Scientist: The target is an RNA-binding S4 domain-containing protein from Bdellovibrionota, or possibly one domain of it, and the binder is a nanobody.

The target sequence is MQDFIPPKPPKSFRIVLELNRSEKRLDAVLLAAIKAQSEDLNLREITRTQYKELFKDGKILIKGQRATPSSSVAKGVTYVDILGFKNK

The starting nanobody is QVQLVESGGGLVQAGGSLRLSCAASRYDPDLIARAWFRRAPGKEREFVAAISWNSGITYYADSVKGRFTISRDHAKNTVSLQMNSLRPEDTAVYYCAISDIVVPGLAPDALDYWGQGTRVTVSA

Here is the predicted structure of the unmutated complex.
């Protein structure tokens, strides 16, 4: 079985999420990754309200599909795309 | 506790090469990020490169892409940084660091364990 890198949507920020074990909640592991990166400092400073709005507005995608906060995430590499975030 | 020991620093002329190594005192499967940072005199620590211990996916700062190569050796529990085409602006103390999270452009406060550093000086 080959690993596929999904196409990156235009104007998105991609988090390459790598886990040593599966996790039950995407929102928890993704927030930790957002806080660990320094490529987009505005995104790093996201508030919990803004973060919930990204999910609600369908701006967090896995393989081009809207992800939910309660999505499980498999061990290994998952490409998470965050659309159009503005902190202001 | 994981102890990190860097080696391979020194003085080199511009255009030259050095290879840094970092040995970890033990293997911890939860600590999948291996990274190099550097701090030039009077500057903040900056991200240089990272590799996932598990997947082998690598990440580089724009300033070093094409010149530096990070690699891992599972048998020796080491990570290395091959530095080619060195410039005077690469002069810094280089630090090995590890963490449970690997992402592009790791922030320094995301790293759990740090080595003591090894000095690299690149002369004109």
């Amino acid at each position: 079985m080959q690993d596929f890198i999904p196409p990156k949507p235009p104007k998105s920020f991609r988090i390459v999420l790598e886990l040593n074990r599966s996790e039950k909640r995407l929102d928890a592991v993704l927030l930790a990754a957002i806080k660990a990166q320094s490529e987009d400092l505005n995104l790093r400073e996201i508030t919990r309200t803004q973060y919930k709005e990204l999910f609600k507005d369908g701006k967090i995608l896995i393989k081009g599909q809207r992800a939910t906060p309660s999505s499980s995430v498999a061990k290994g590499v998952t490409y998470v795309d965050i659309l159009g975030f503005k902190n202001k | 506790q994981v102890q990190l020991v860097e080696s391979g620093g020194g003085l080199v002329q511009a255009g030259g090469s050095l290879r840094l190594s970092c040995a970890a005192s033990r293997y911890d499967p939860d600590l999948i990020a291996r990274a190099w940072f550097r701090r030039a005199p009077g500057k903040e620590r900056e991200f240089v490169a990272a590799i996932s211990w598990n997947s082998g996916i690598t990440y580089y700062a724009d300033s070093v892409k094409g010149r530096f190569t990070i690699s891992r050796d599972h048998a020796k529990n080491t990570v290395s940084l091959q530095m080619n085409s060195l410039r005077p602006e690469d002069t810094a103390v280089y630090y090995c660091a590890i963490s449970d999270i690997v992402v592009p452009g790791l922030a320094p406060d995301a790293l759990d364990y740090w080595g003591q550093g090894t000095r690299v000086t690149v002369s004109a």

Where do they meet?

Colleague: One part of the target's site includes strand residues V16, E18, V77 and Y79, with loop residues N20 and R21, and mainly faces the nanobody's CDR1 and CDR2. The other faces CDR3 and includes helical residues A32, A33, K35, A36 and R44, with the Q37 to E39 loop. Numbering runs sequentially along each chain, not by an antibody scheme. All structures and binding effects here come from computation rather than measurement.

Scientist: The starting nanobody is our baseline. Its D109, in CDR3, forms a salt bridge with target R44. What does D109Y do?

Colleague: Predicted binding is about the same, so the baseline stays. The tyrosine rests against target K35 and R44 and hydrogen-bonds to the K35 backbone, which may compensate for the lost charge pair.

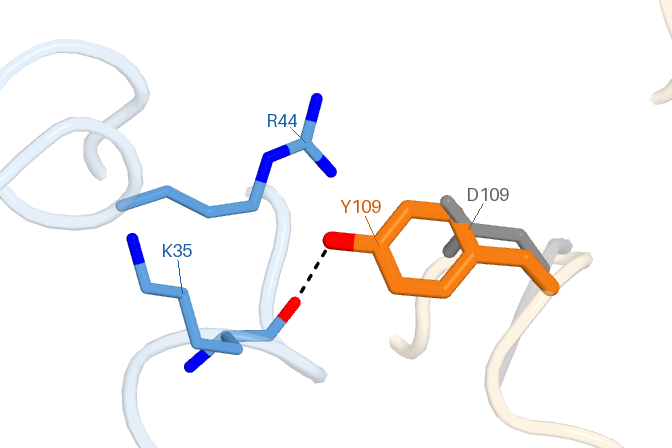
D109Y with target K35 and R44, showing the old side chain in gray, the new one in orange and target residues in blue. Only one of the repeated predictions is pictured each time, with dashes for its possible hydrogen bonds; a bond that most other predictions lack is treated as absent in the text.

Scientist: Binder G105, also in CDR3, hydrogen-bonds to target S38 through its backbone. How does G105I fare?

Colleague: It is computed to be unfavorable, and glycine stays. The mutant has no reliable pose, so it is only a guess that a branched, nonpolar side chain suits this polar loop poorly.

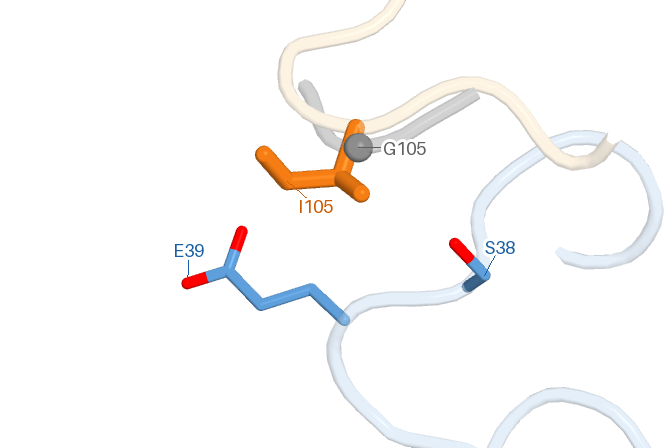
G105I with target S38 and E39.

Scientist: In CDR1, I32 lies against target E18 and N20, while Y59 in CDR2 grazes target V16. What about I32H+Y59I?

Colleague: The pair is predicted to diminish binding sharply and is dropped. Its placement on the target is uncertain, and neither replacement can be blamed alone.

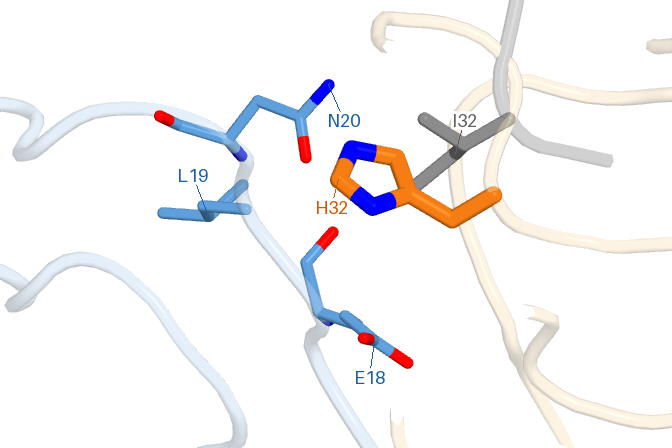
I32H with target E18, L19 and N20.

Scientist: Binder D30 hydrogen-bonds to target N20 and forms a salt bridge with R21. In CDR3, L106 brushes target A36 and S38. What happens with D30N+L106P?

Colleague: The computed effect is neutral, and neither is kept. The asparagine retains the N20 bond without the salt bridge, the proline makes only light contact, and binder N54 loses its bond to N20. The salt bridge seems dispensable, at least in this combination.

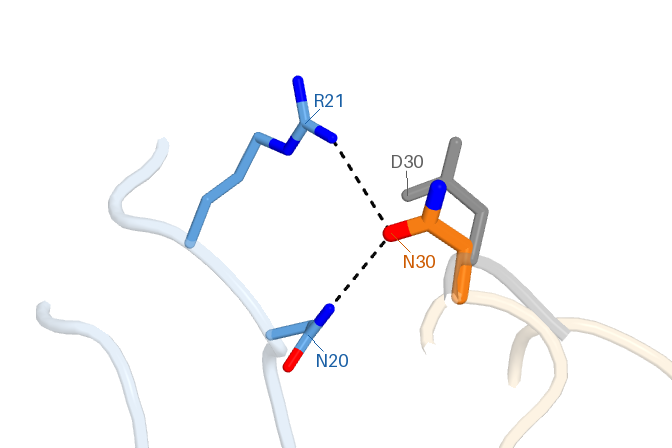
D30N with target N20 and R21.

Scientist: Suppose binder I32, against target E18 and N20, changes alone, as I32L?

Colleague: That leaves predicted binding essentially unchanged, so isoleucine remains. Leucine still touches target E18 and trades N20 for L19, suggesting room for a similarly sized aliphatic side chain.

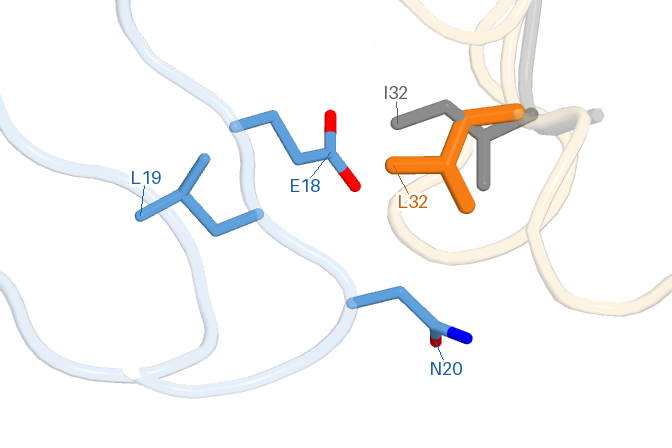
I32L with target E18, L19 and N20.

Scientist: S99, in CDR3, has no consistent contact with the target. Does S99G matter?

Colleague: It is predicted to boost binding, and this mutant becomes the baseline. Glycine makes no lasting contact either, and binder V102 loses touch with target E18, so the contacts don't explain the gain. Perhaps the added backbone freedom helps CDR3 settle.

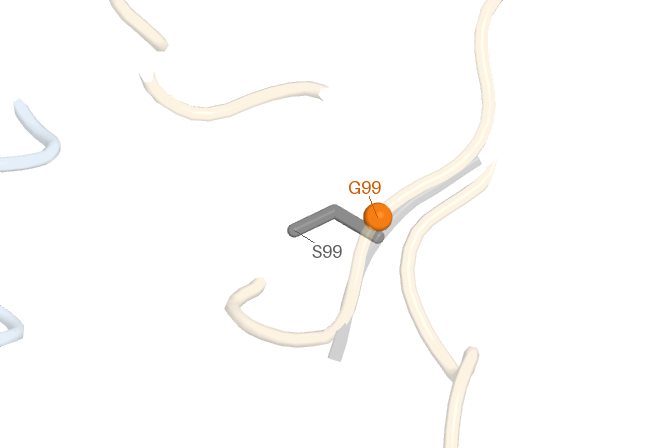
S99G, with no target residue close enough to be drawn.

Scientist: I57, in CDR2, sits against target V77. What comes of I57W?

Colleague: This replacement is computed to be unfavorable and is set aside. Tryptophan meets target Y79 instead of V77, possibly because the large ring cannot fit where isoleucine does.

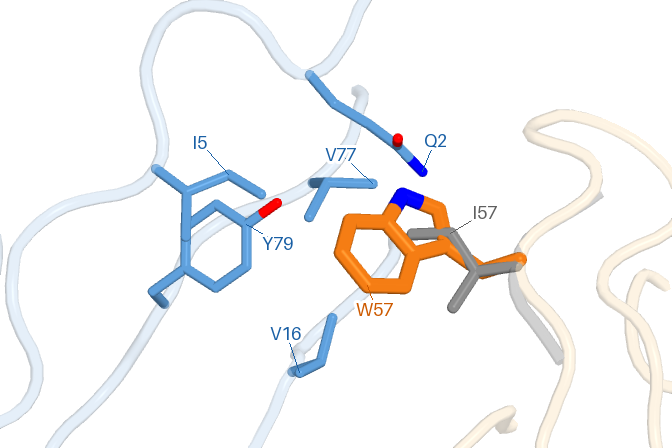
I57W with target residues including V16, V77 and Y79.

Scientist: Binder G105 and A107 make backbone hydrogen bonds to target S38 and A36, respectively. What about G105N+A107I?

Colleague: Together they are computed to be favorable, and both join S99G in the baseline. The backbone bonds persist. Asparagine adds contact with target S38 and a hydrogen bond to E39, while isoleucine settles against A36 and S38. These additions apparently outweigh the loss of binder D109's salt bridge to target R44, though this mutant cannot apportion the credit.

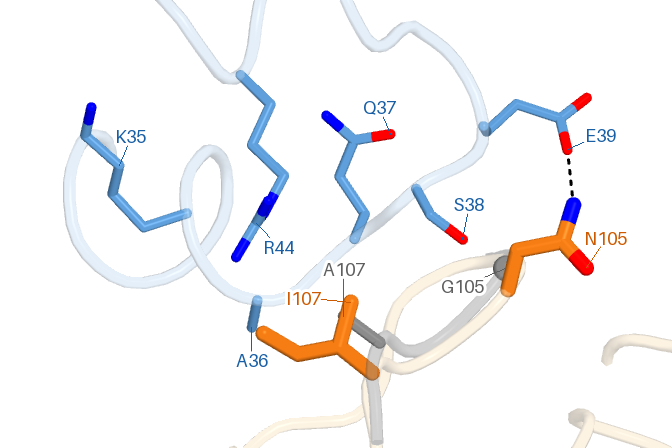
G105N+A107I with target K35 through E39 and R44.

Scientist: Between those positions, binder L106 now just skims target A36. How does L106V compare?

Colleague: Valine is predicted to boost binding and is carried forward. It only brushes target A36 and Q37, and binder I101 loses contact with target A32, so the contacts offer no clear reason. A smaller, beta-branched residue might support the loop's shape.

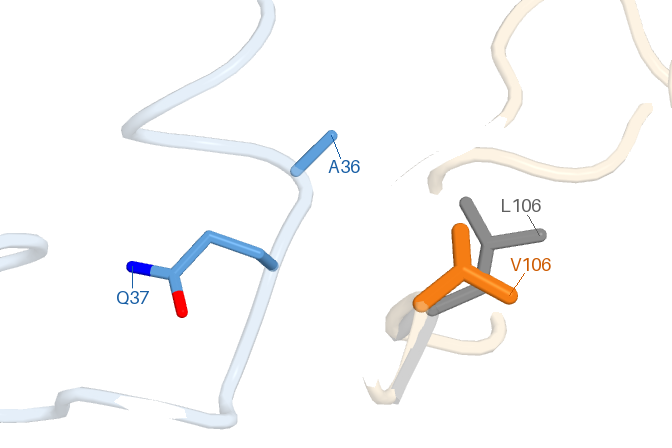
L106V with target A36 and Q37.

Scientist: V103, in CDR3, nestles against target A33, A36 and Q37. What does V103F do?

Colleague: It is computed to be strongly unfavorable, so valine stays. No dependable pose emerges, but an aromatic ring may be too bulky for this spot against the helix.

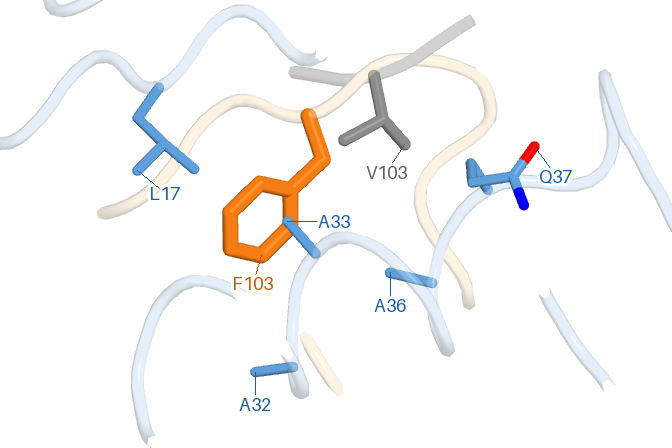
V103F with target residues including A33, A36 and Q37.

Scientist: Binder I107 touches target A36 and shares a backbone hydrogen bond with it. And I107H?

Colleague: Histidine is predicted to diminish binding and isn't kept. The backbone bond survives, but the side chain leans on target R44 instead of A36. Binder N105 also loses its bond to target E39 and one to S38, so the cost may come partly from disturbing a neighbor.

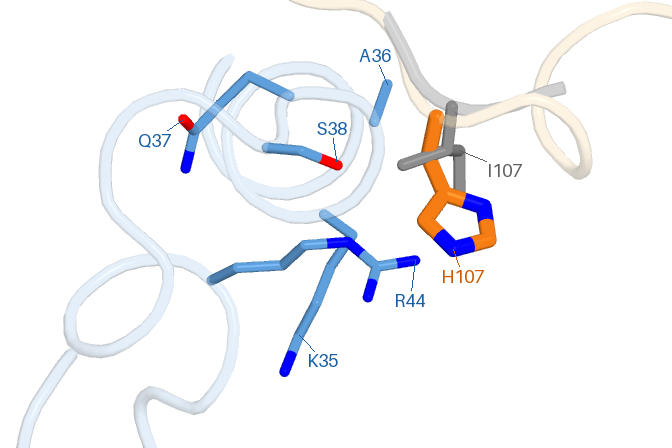
I107H with target K35 through S38 and R44.

Scientist: Binder N105 lies against target S38 and E39, bonding to S38 through its backbone and to E39 through its side chain. What about N105L?

Colleague: That mutant is computed to be highly unfavorable, and asparagine remains. Leucine preserves the backbone bonds and the packing but cannot hydrogen-bond to E39. Since the two residues are similar in size, the polar amide is probably what matters.

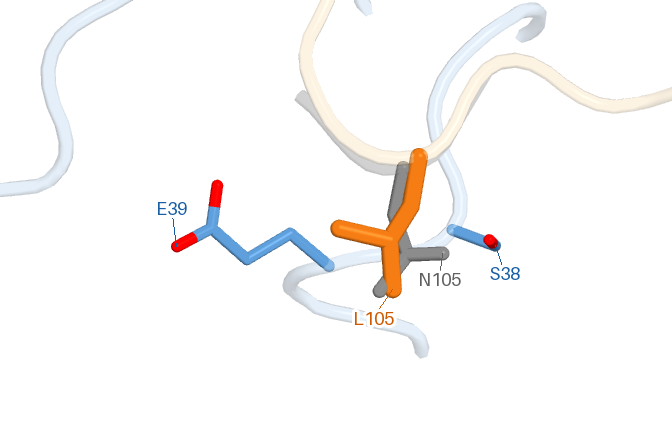
N105L with target S38 and E39.

Scientist: S55, in CDR2, hydrogen-bonds to target E18 with both backbone and side chain. What follows from S55E?

Colleague: It is predicted to diminish binding greatly, leaving the baseline as it is. Glutamate keeps the backbone bond and touches target E18 and V77, but the side-chain bond is gone. It also puts a negative charge beside E18, and repulsion likely adds to the loss.

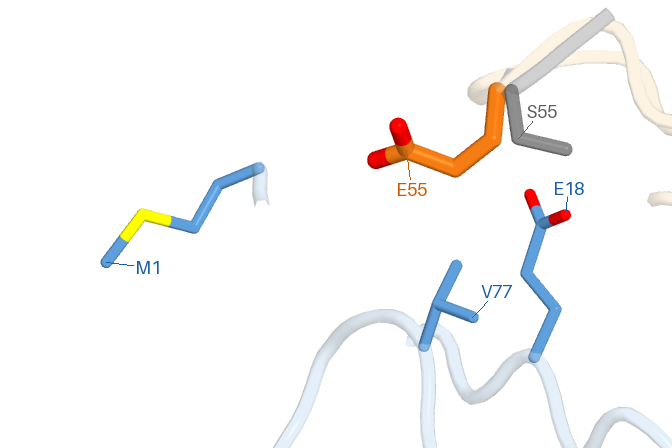
S55E with target M1, E18 and V77.

Scientist: Back at binder V103, against target A33, A36 and Q37, how does V103I fare?

Colleague: Isoleucine is computed to be very unfavorable and is discarded. It touches target A36 and Q37 but not A33, and binder P104 loses its contact with target E39, although binder I32 regains target N20. Along with the phenylalanine result, this suggests a fit so close that one extra carbon shifts the loop.

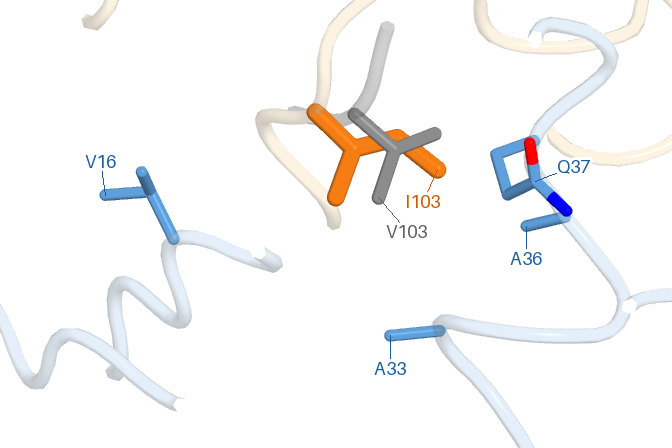
V103I with target V16, A33, A36 and Q37.

Scientist: What about I107L, where the binder's isoleucine has its packing and backbone bond with target A36?

Colleague: The replacement is predicted to diminish binding steeply, so isoleucine stays. Leucine keeps both interactions and also reaches target Q37, S38 and R44, while binder N54 regains its bond to target N20. Those contacts don't account for the decline. Isoleucine's beta branch, which leucine and histidine both lack, may suit the loop better.

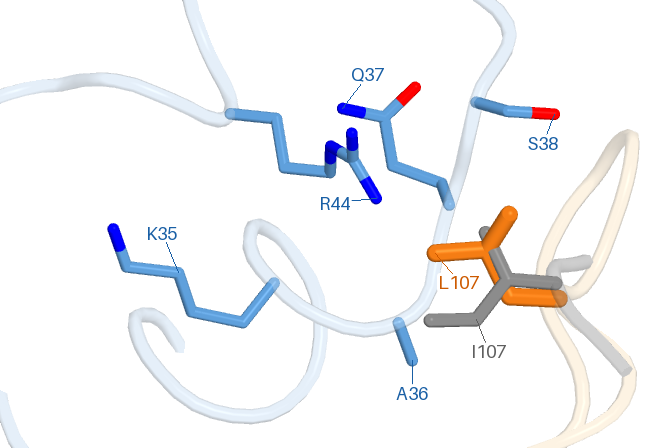
I107L with target K35 through S38 and R44.

Scientist: In the baseline, binder I32 rests on target E18. What does I32E do?

Colleague: It is computed to be strongly unfavorable and is not adopted. The pose is too uncertain to describe contacts, but repulsion from target E18 is plausible, given that uncharged leucine is tolerated here.

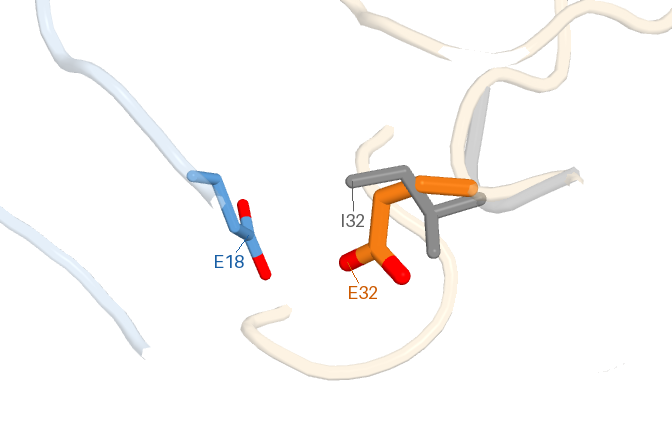
I32E with target E18, the mutant laid onto the baseline's pose.

Scientist: Which design comes out best overall?

Colleague: The one carrying S99G+G105N+L106V+A107I. It is predicted to bind far better than the starting nanobody, and its interface is modelled with confidence.

Its sequence is QVQLVESGGGLVQAGGSLRLSCAASRYDPDLIARAWFRRAPGKEREFVAAISWNSGITYYADSVKGRFTISRDHAKNTVSLQMNSLRPEDTAVYYCAIGDIVVPNVIPDALDYWGQGTRVTVSA

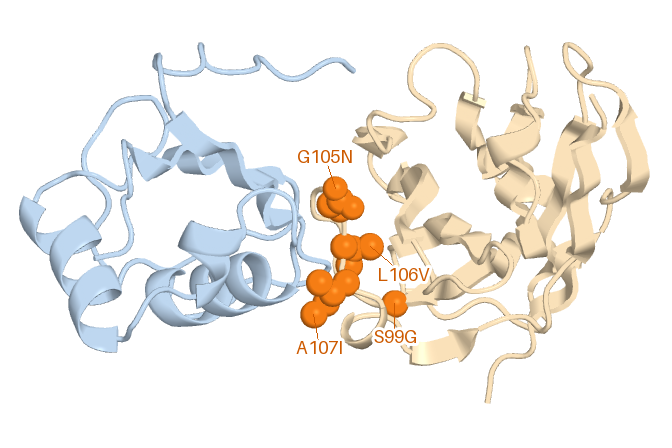
The whole final complex, with the target in pale blue, the binder in pale orange and side chains that differ from the start as orange spheres.

Scientist: So what does this target want from a binder?

Colleague: On the strand side, the predictions favor small hydrogen-bond donors, binder S52 and S55, around target E18, with aliphatic side chains at binder positions 32 and 57 against target E18 and V77. Binder P29 and D30 bond to target N20, while the salt bridges to target R21 and R44 appear optional.

In CDR3, they favor I101 and a compact valine at 103 against target A33 and A36, with P104 against target E39. Backbone hydrogen bonds from binder positions 105 and 107 hold the loop to target S38 and A36, supported by an asparagine at 105 that reaches E39 and an isoleucine at 107 that covers A36. Glycine at 99 and valine at 106 are also preferred, despite little or no direct contact.

The predictions argue against acidic residues near target E18, tryptophan at binder position 57, side chains larger than valine at 103, bulky nonpolar ones at 105, and histidine or leucine at 107. Extra contacts alone do not ensure better predicted binding, and along CDR3 even closely related side chains can fare very differently.